# An antibody Fv against a helical surface of a CdiI immunity protein

The surface covered by the binder was largely helical, with exposed hydrophobic side chains set among glutamates and lysines and a short loop between two helices. It belonged to a CdiI immunity protein domain-containing protein from Gammaproteobacteria. All structures and outcomes described here were computed, and none was tested by experiment.

Target sequence: MKTEQICYLLSAYFHQDWSCEAPDPEGIMKLFAEKEQPETVMLLKKEFEEILNRGEELSEDFIYENDGYYCPSGVGLTVLQWFKKLHETL

Starting Fv: VH: QVQLVQSGAEVKKPGSSVKVSCKASGYTLTDDFVHWVRQAPGQGLEWIGVIDMEYGDTAYNQKFKGRATITADKSTSTAYMELSSLRSEDTAVYYCARVEDTDDPTGFGMDVWGQGTLVTVSS VL: QIQLTQSPSSLSASVGDRVTITCSASSSVKNLYWYQQKPGKAPKAWIYKASILESGVPSRFSGSGSGTDYTLTISSLQPEDFATYYCQQSGSTSSTFGGGTKVEIK

Binder residues carry H: for the heavy chain or L: for the light chain, and target residues have no prefix. Numbering is sequential along each chain. Each design was built on, and compared with, the best one so far, called the current lead.

## CDR-H1, CDR-H2 and CDR-L1

H:Asp57→Lys ranked lower than the starting Fv. The CDR-H2 aspartate had rested against Met42, whereas lysine only grazed Met42 and Lys45. Lost packing and a positive charge near Lys45 probably both counted against it.

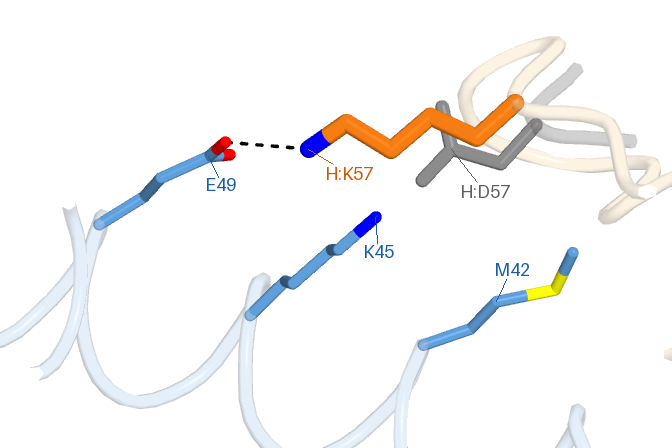
H:Asp57→Lys near Met42, Lys45 and Glu49, with the old side chain gray, the new one orange and target residues blue. The close-ups each come from a single predicted structure, whose polar contacts are dashed; a bond that most other predictions lack is treated as absent in the text.

L:Lys30→Arg left the ranking essentially unchanged and was not kept. Both CDR-L1 side chains formed a salt bridge with Glu36 and a hydrogen bond with Tyr8. Arginine also bonded to Tyr13 but no longer packed against Glu36, while H:Asp103 gained a salt bridge with Lys2. Either long, basic residue appeared adequate.

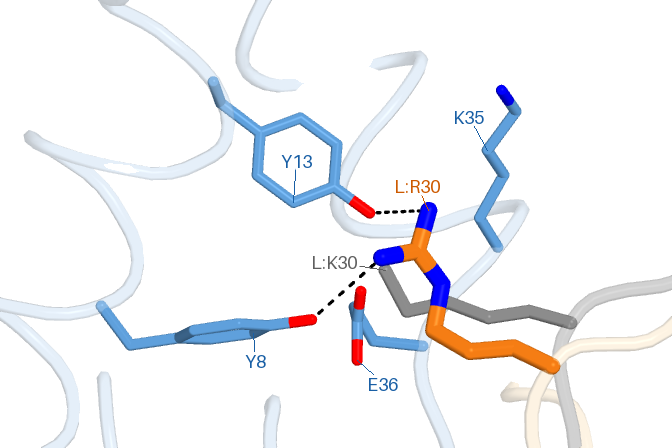
L:Lys30→Arg with Tyr8, Tyr13, Lys35 and Glu36.

H:Phe33→Leu + H:Asp52→Ser came out far behind in the prediction. The CDR-H1 phenylalanine had covered Glu39, Met42 and Leu43, while the aspartate had only brushed Met42. The variant could not be placed reliably on the target, so its contacts were unknown. Loss of the ring was a plausible cause, though the two changes were not separated.

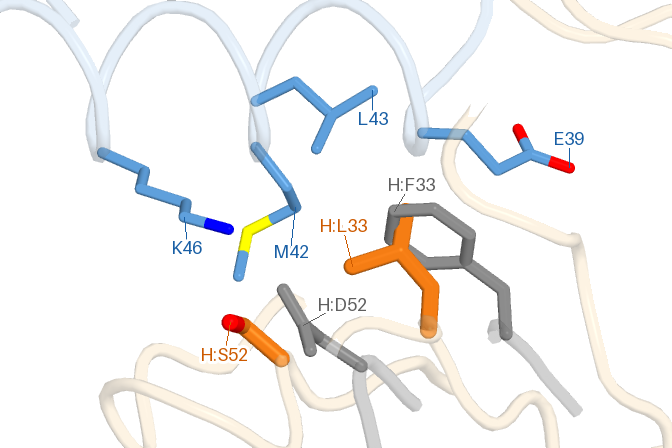
H:Phe33→Leu + H:Asp52→Ser with Glu39, Met42, Leu43 and Lys46.

With L:Lys30→Asp + L:Asn31→Asp, the modelled interface deteriorated. L:Asp30 kept none of the lysine's contacts with Tyr8 and Glu36, and L:Asp31 made only a marginal contact with Gln37, where asparagine had made no stable one. Two carboxylates probably suited a loop facing Glu36 poorly.

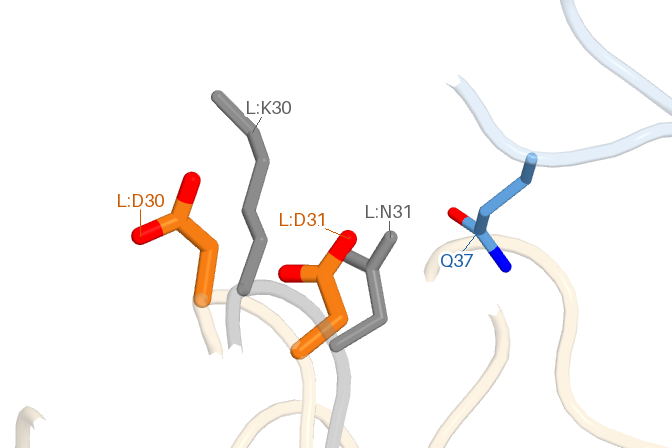
L:Lys30→Asp + L:Asn31→Asp near Gln37, with the previous binder superposed on the new pose.

## CDR-L3 and the heavy-chain loops

L:Gly91→Ser came out ahead in the prediction and became the current lead. Glycine in CDR-L3 had lightly touched Glu34, Glu36, Gln37 and Pro38, and serine added only a similar touch on Lys35. These contacts did not explain the gain, although replacing glycine may have steadied the loop.

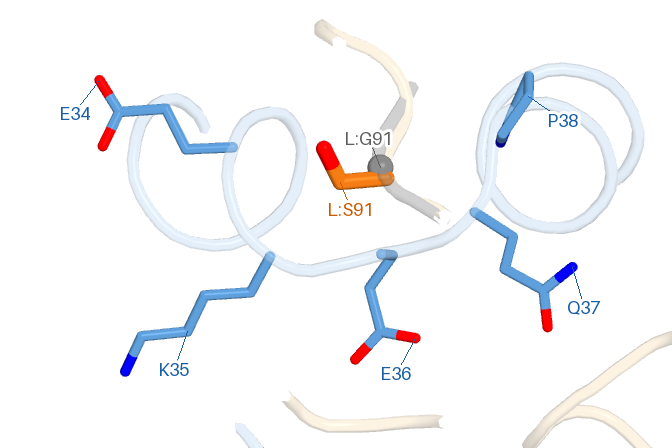
L:Gly91→Ser beside the target segment from Glu34 to Pro38.

H:His35→Tyr + H:Asp101→Gln was predicted to impair binding. Tyrosine retained the hydrogen bond to Glu39 and added packing there. In CDR-H3, glutamine stayed against Leu43 but lacked the aspartate's salt bridge with Lys2. H:Phe108 also lost its contacts with Gln37, Glu39 and Thr40, suggesting that one or both changes had displaced that loop.

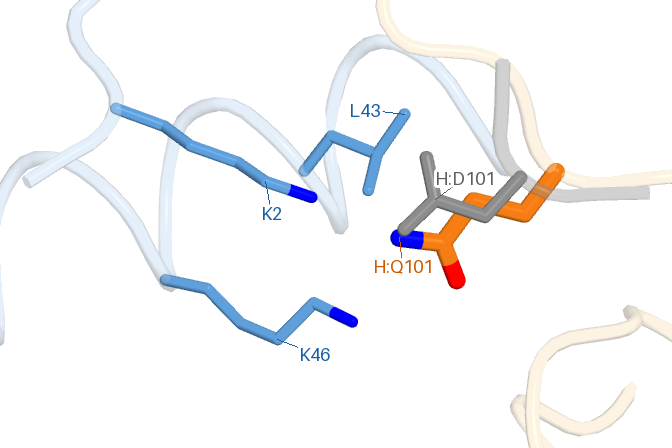
H:Asp101→Gln with Lys2, Leu43 and Lys46.

L:Thr93→Tyr ranked level with the current lead and was set aside. Threonine had skimmed Ala33 and Glu34, whereas the ring lay against Val41 and Met42. L:Ser92 gained a backbone hydrogen bond with Ala33, but H:Val50 lost its packing against Pro38, so gains and losses may have cancelled.

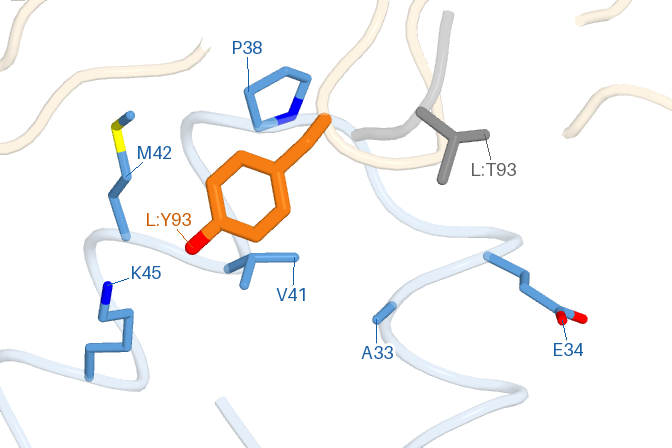
L:Thr93→Tyr with Ala33, Glu34, Pro38, Val41 and Met42.

H:Tyr55→Phe + L:Ser92→Asp was inferior by the score. Phenylalanine preserved the packing against Lys46. Aspartate, however, lost the serine's hydrogen bonds to the Ala33 and Glu36 backbones and its close contact with Pro38, and H:Phe108 came away from Thr40. The contacts pointed to the light-chain change, since a carboxylate cannot donate a hydrogen bond to a carbonyl, but neither change was tried alone.

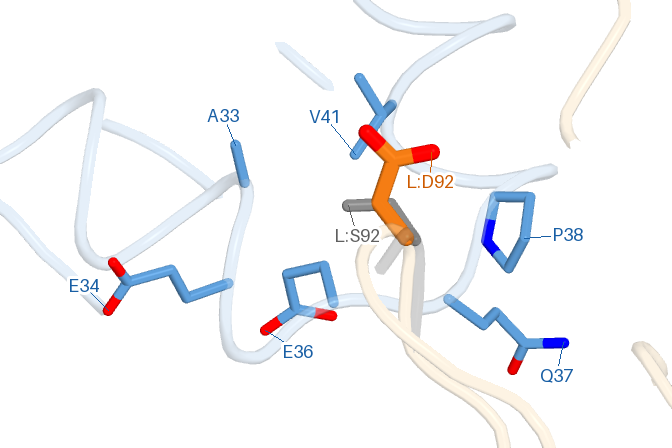
L:Ser92→Asp with Ala33, Glu34, Glu36, Gln37 and Pro38.

H:Phe108→His ranked lower. Phenylalanine had packed against Glu39, Thr40 and Leu43 and bonded to Gln37 through its backbone, while histidine held no stable contact. The smaller, more polar ring was presumably a poor match for the aliphatic parts of these side chains.

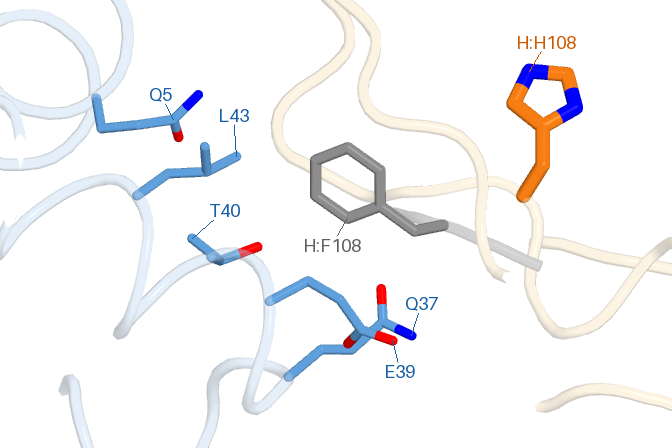
H:Phe108→His with Gln37, Glu39, Thr40 and Leu43.

H:Asp57→Val + L:Ser92→His fell behind the current lead in the prediction. Valine still contacted Met42 but could not replace the salt bridge that aspartate now made with Lys45. Histidine bonded backbone to backbone with Ala33 and Glu36 and extended the packing from Pro38 to Ala33 and Val41, while L:Thr93 settled against Ala33 and Glu34. Loss of the salt bridge, or of the serine hydroxyl's bond to Ala33, may have outweighed these additions.

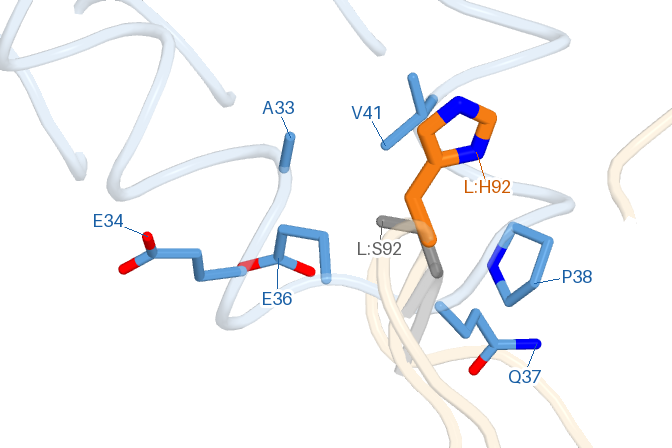
L:Ser92→His with Ala33, Glu36, Pro38 and Val41.

## CDR-H3 and CDR-L3

After H:Pro105→Thr + L:Ser91→Leu, the modelled interface deteriorated. Proline had lain against Tyr8 with its backbone bonded to Thr40, and threonine kept neither contact. Leucine packed against Lys35, which serine had only grazed. The proline may have held CDR-H3 in a suitable shape, although a cost from the bulkier leucine could not be excluded.

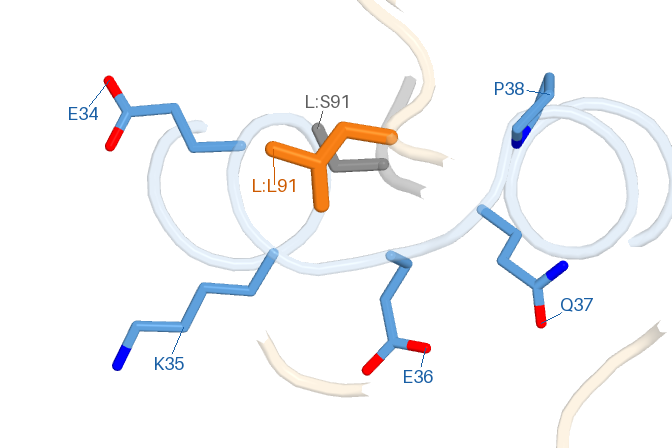
L:Ser91→Leu with Lys35 and its neighbours from Glu34 to Pro38.

H:Asp101→Pro + H:Thr102→Arg was superior by the score, and both changes were carried forward. Proline kept the Leu43 contact without the salt bridge to Lys2. Threonine had brushed Lys2, and arginine made no persistent contact. The contacts thus offered no explanation, but a stiffer loop or a less negative charge near this acidic target may have helped. The Lys2 salt bridge appeared dispensable in this setting.

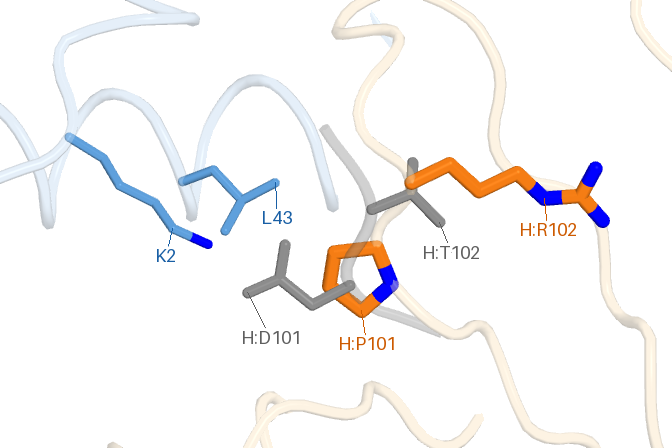
H:Asp101→Pro + H:Thr102→Arg with Lys2 and Leu43.

H:Phe108→Ser + L:Ser92→Tyr roughly tied with the current lead, which was retained. H:Ser108 merely grazed Gln37, giving up the backbone bond to it and all of the ring's packing, and H:Thr106 left Tyr8. L:Tyr92 made backbone bonds with Ala33 and Glu36, spread over Ala33, Pro38, Val41 and Met42, and hydrogen-bonded to Lys45. Its two neighbours also gained hydrogen bonds. A larger light-chain footprint may therefore have offset the heavy-chain loss.

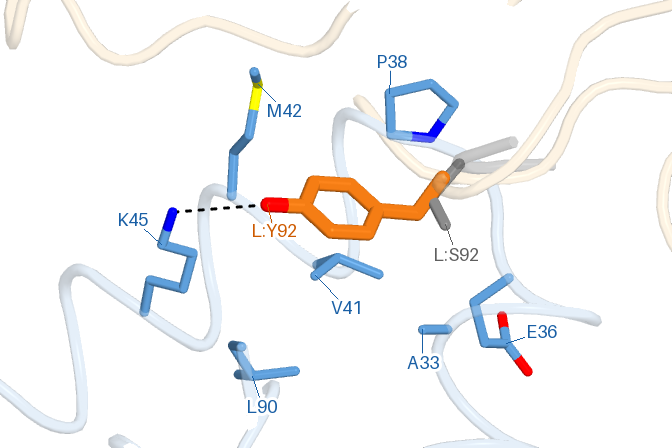
L:Ser92→Tyr with Ala33, Glu36, Pro38, Val41, Met42 and Lys45.

H:Gly109→Ile + L:Thr93→Tyr was predicted to improve binding and became the current lead. Neither H:Gly109 nor H:Ile109 engaged the target steadily. Tyrosine replaced a faint Glu34 contact with packing against Ala33 and Val41, while L:Tyr33 closed against Gln37 and L:Ser91 against Lys35. L:Ser92 now bonded to Ala33 through its backbone instead of its side chain, and H:Val50 and H:Val99 lost their packing against Pro38 and Glu39, respectively. Because the tyrosine alone had been neutral in an earlier lead, the gain may have depended on an indirect effect of isoleucine or on the intervening CDR-H3 changes.

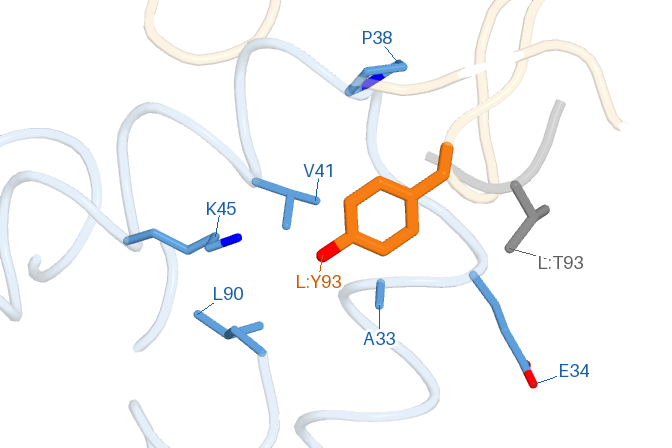
L:Thr93→Tyr with Ala33, Glu34, Pro38 and Val41.

## The aromatic residues of CDR-H1 and CDR-H2

H:Phe33→Leu + H:Tyr55→Lys ranked far lower. Leucine reached Glu39 but no longer Met42 or Leu43. Lysine stayed against Lys46 and exchanged the tyrosine's packing and hydrogen bond with Glu49 for a salt bridge. H:Asp57 lost both Met42 and Lys45, and H:Phe108 its packing against Gln37; new contacts elsewhere with Glu4, Tyr8 and Glu39 did not compensate. Both designs containing H:Leu33 thus fell steeply, which implicated the missing phenyl ring without isolating it.

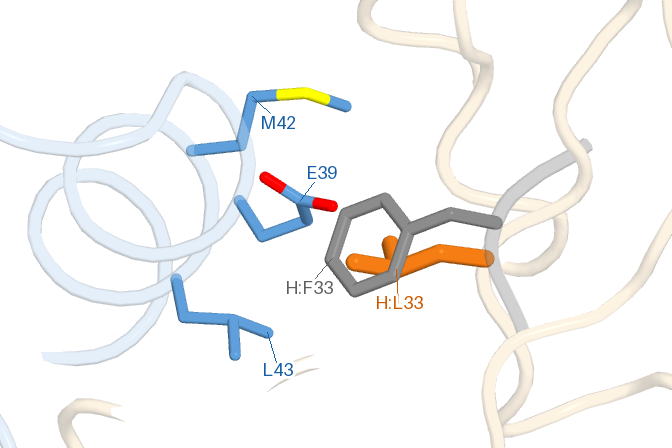
H:Phe33→Leu with Glu39, Met42 and Leu43.

## The whole interface

The best design combined L:Gly91→Ser + H:Asp101→Pro + H:Thr102→Arg + H:Gly109→Ile + L:Thr93→Tyr. It ranked far higher than the starting Fv, and its interface was predicted with confidence.

Final Fv: VH: QVQLVQSGAEVKKPGSSVKVSCKASGYTLTDDFVHWVRQAPGQGLEWIGVIDMEYGDTAYNQKFKGRATITADKSTSTAYMELSSLRSEDTAVYYCARVEPRDDPTGFIMDVWGQGTLVTVSS VL: QIQLTQSPSSLSASVGDRVTITCSASSSVKNLYWYQQKPGKAPKAWIYKASILESGVPSRFSGSGSGTDYTLTISSLQPEDFATYYCQQSSSYSSTFGGGTKVEIK

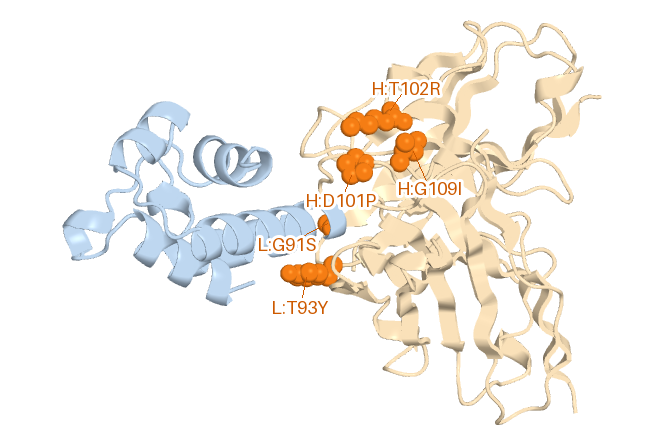
The final complex, with the target pale blue, the binder pale orange and side chains that differ from the start as orange spheres.

The predictions favored phenyl rings at H:33 and H:108 over the patch formed by Glu39, Thr40, Met42 and Leu43, with H:Pro105 against Tyr8 and H:Tyr55 against Lys46 and Glu49. Of these four positions, only H:108 was changed alone. Around that patch they favored complementary charges: lysine or arginine at L:30 for Glu36, and aspartate at H:57 for Lys45. In the final model, H:Asp52 and H:Glu54 also paired with Lys46, and H:His35 bonded to Glu39.

In CDR-L3, the preferred arrangement had serine at L:91, hydrogen bonds from L:92 to the target backbone, and tyrosine at L:93 over Ala33 and Val41. It was accompanied by H:Pro101, H:Arg102 and H:Ile109, whose separate contributions remained unknown. The predictions argued against shrinking the central rings without compensating contacts, reversing the charge at H:57, or adding acidic side chains opposite Glu34 and Glu36.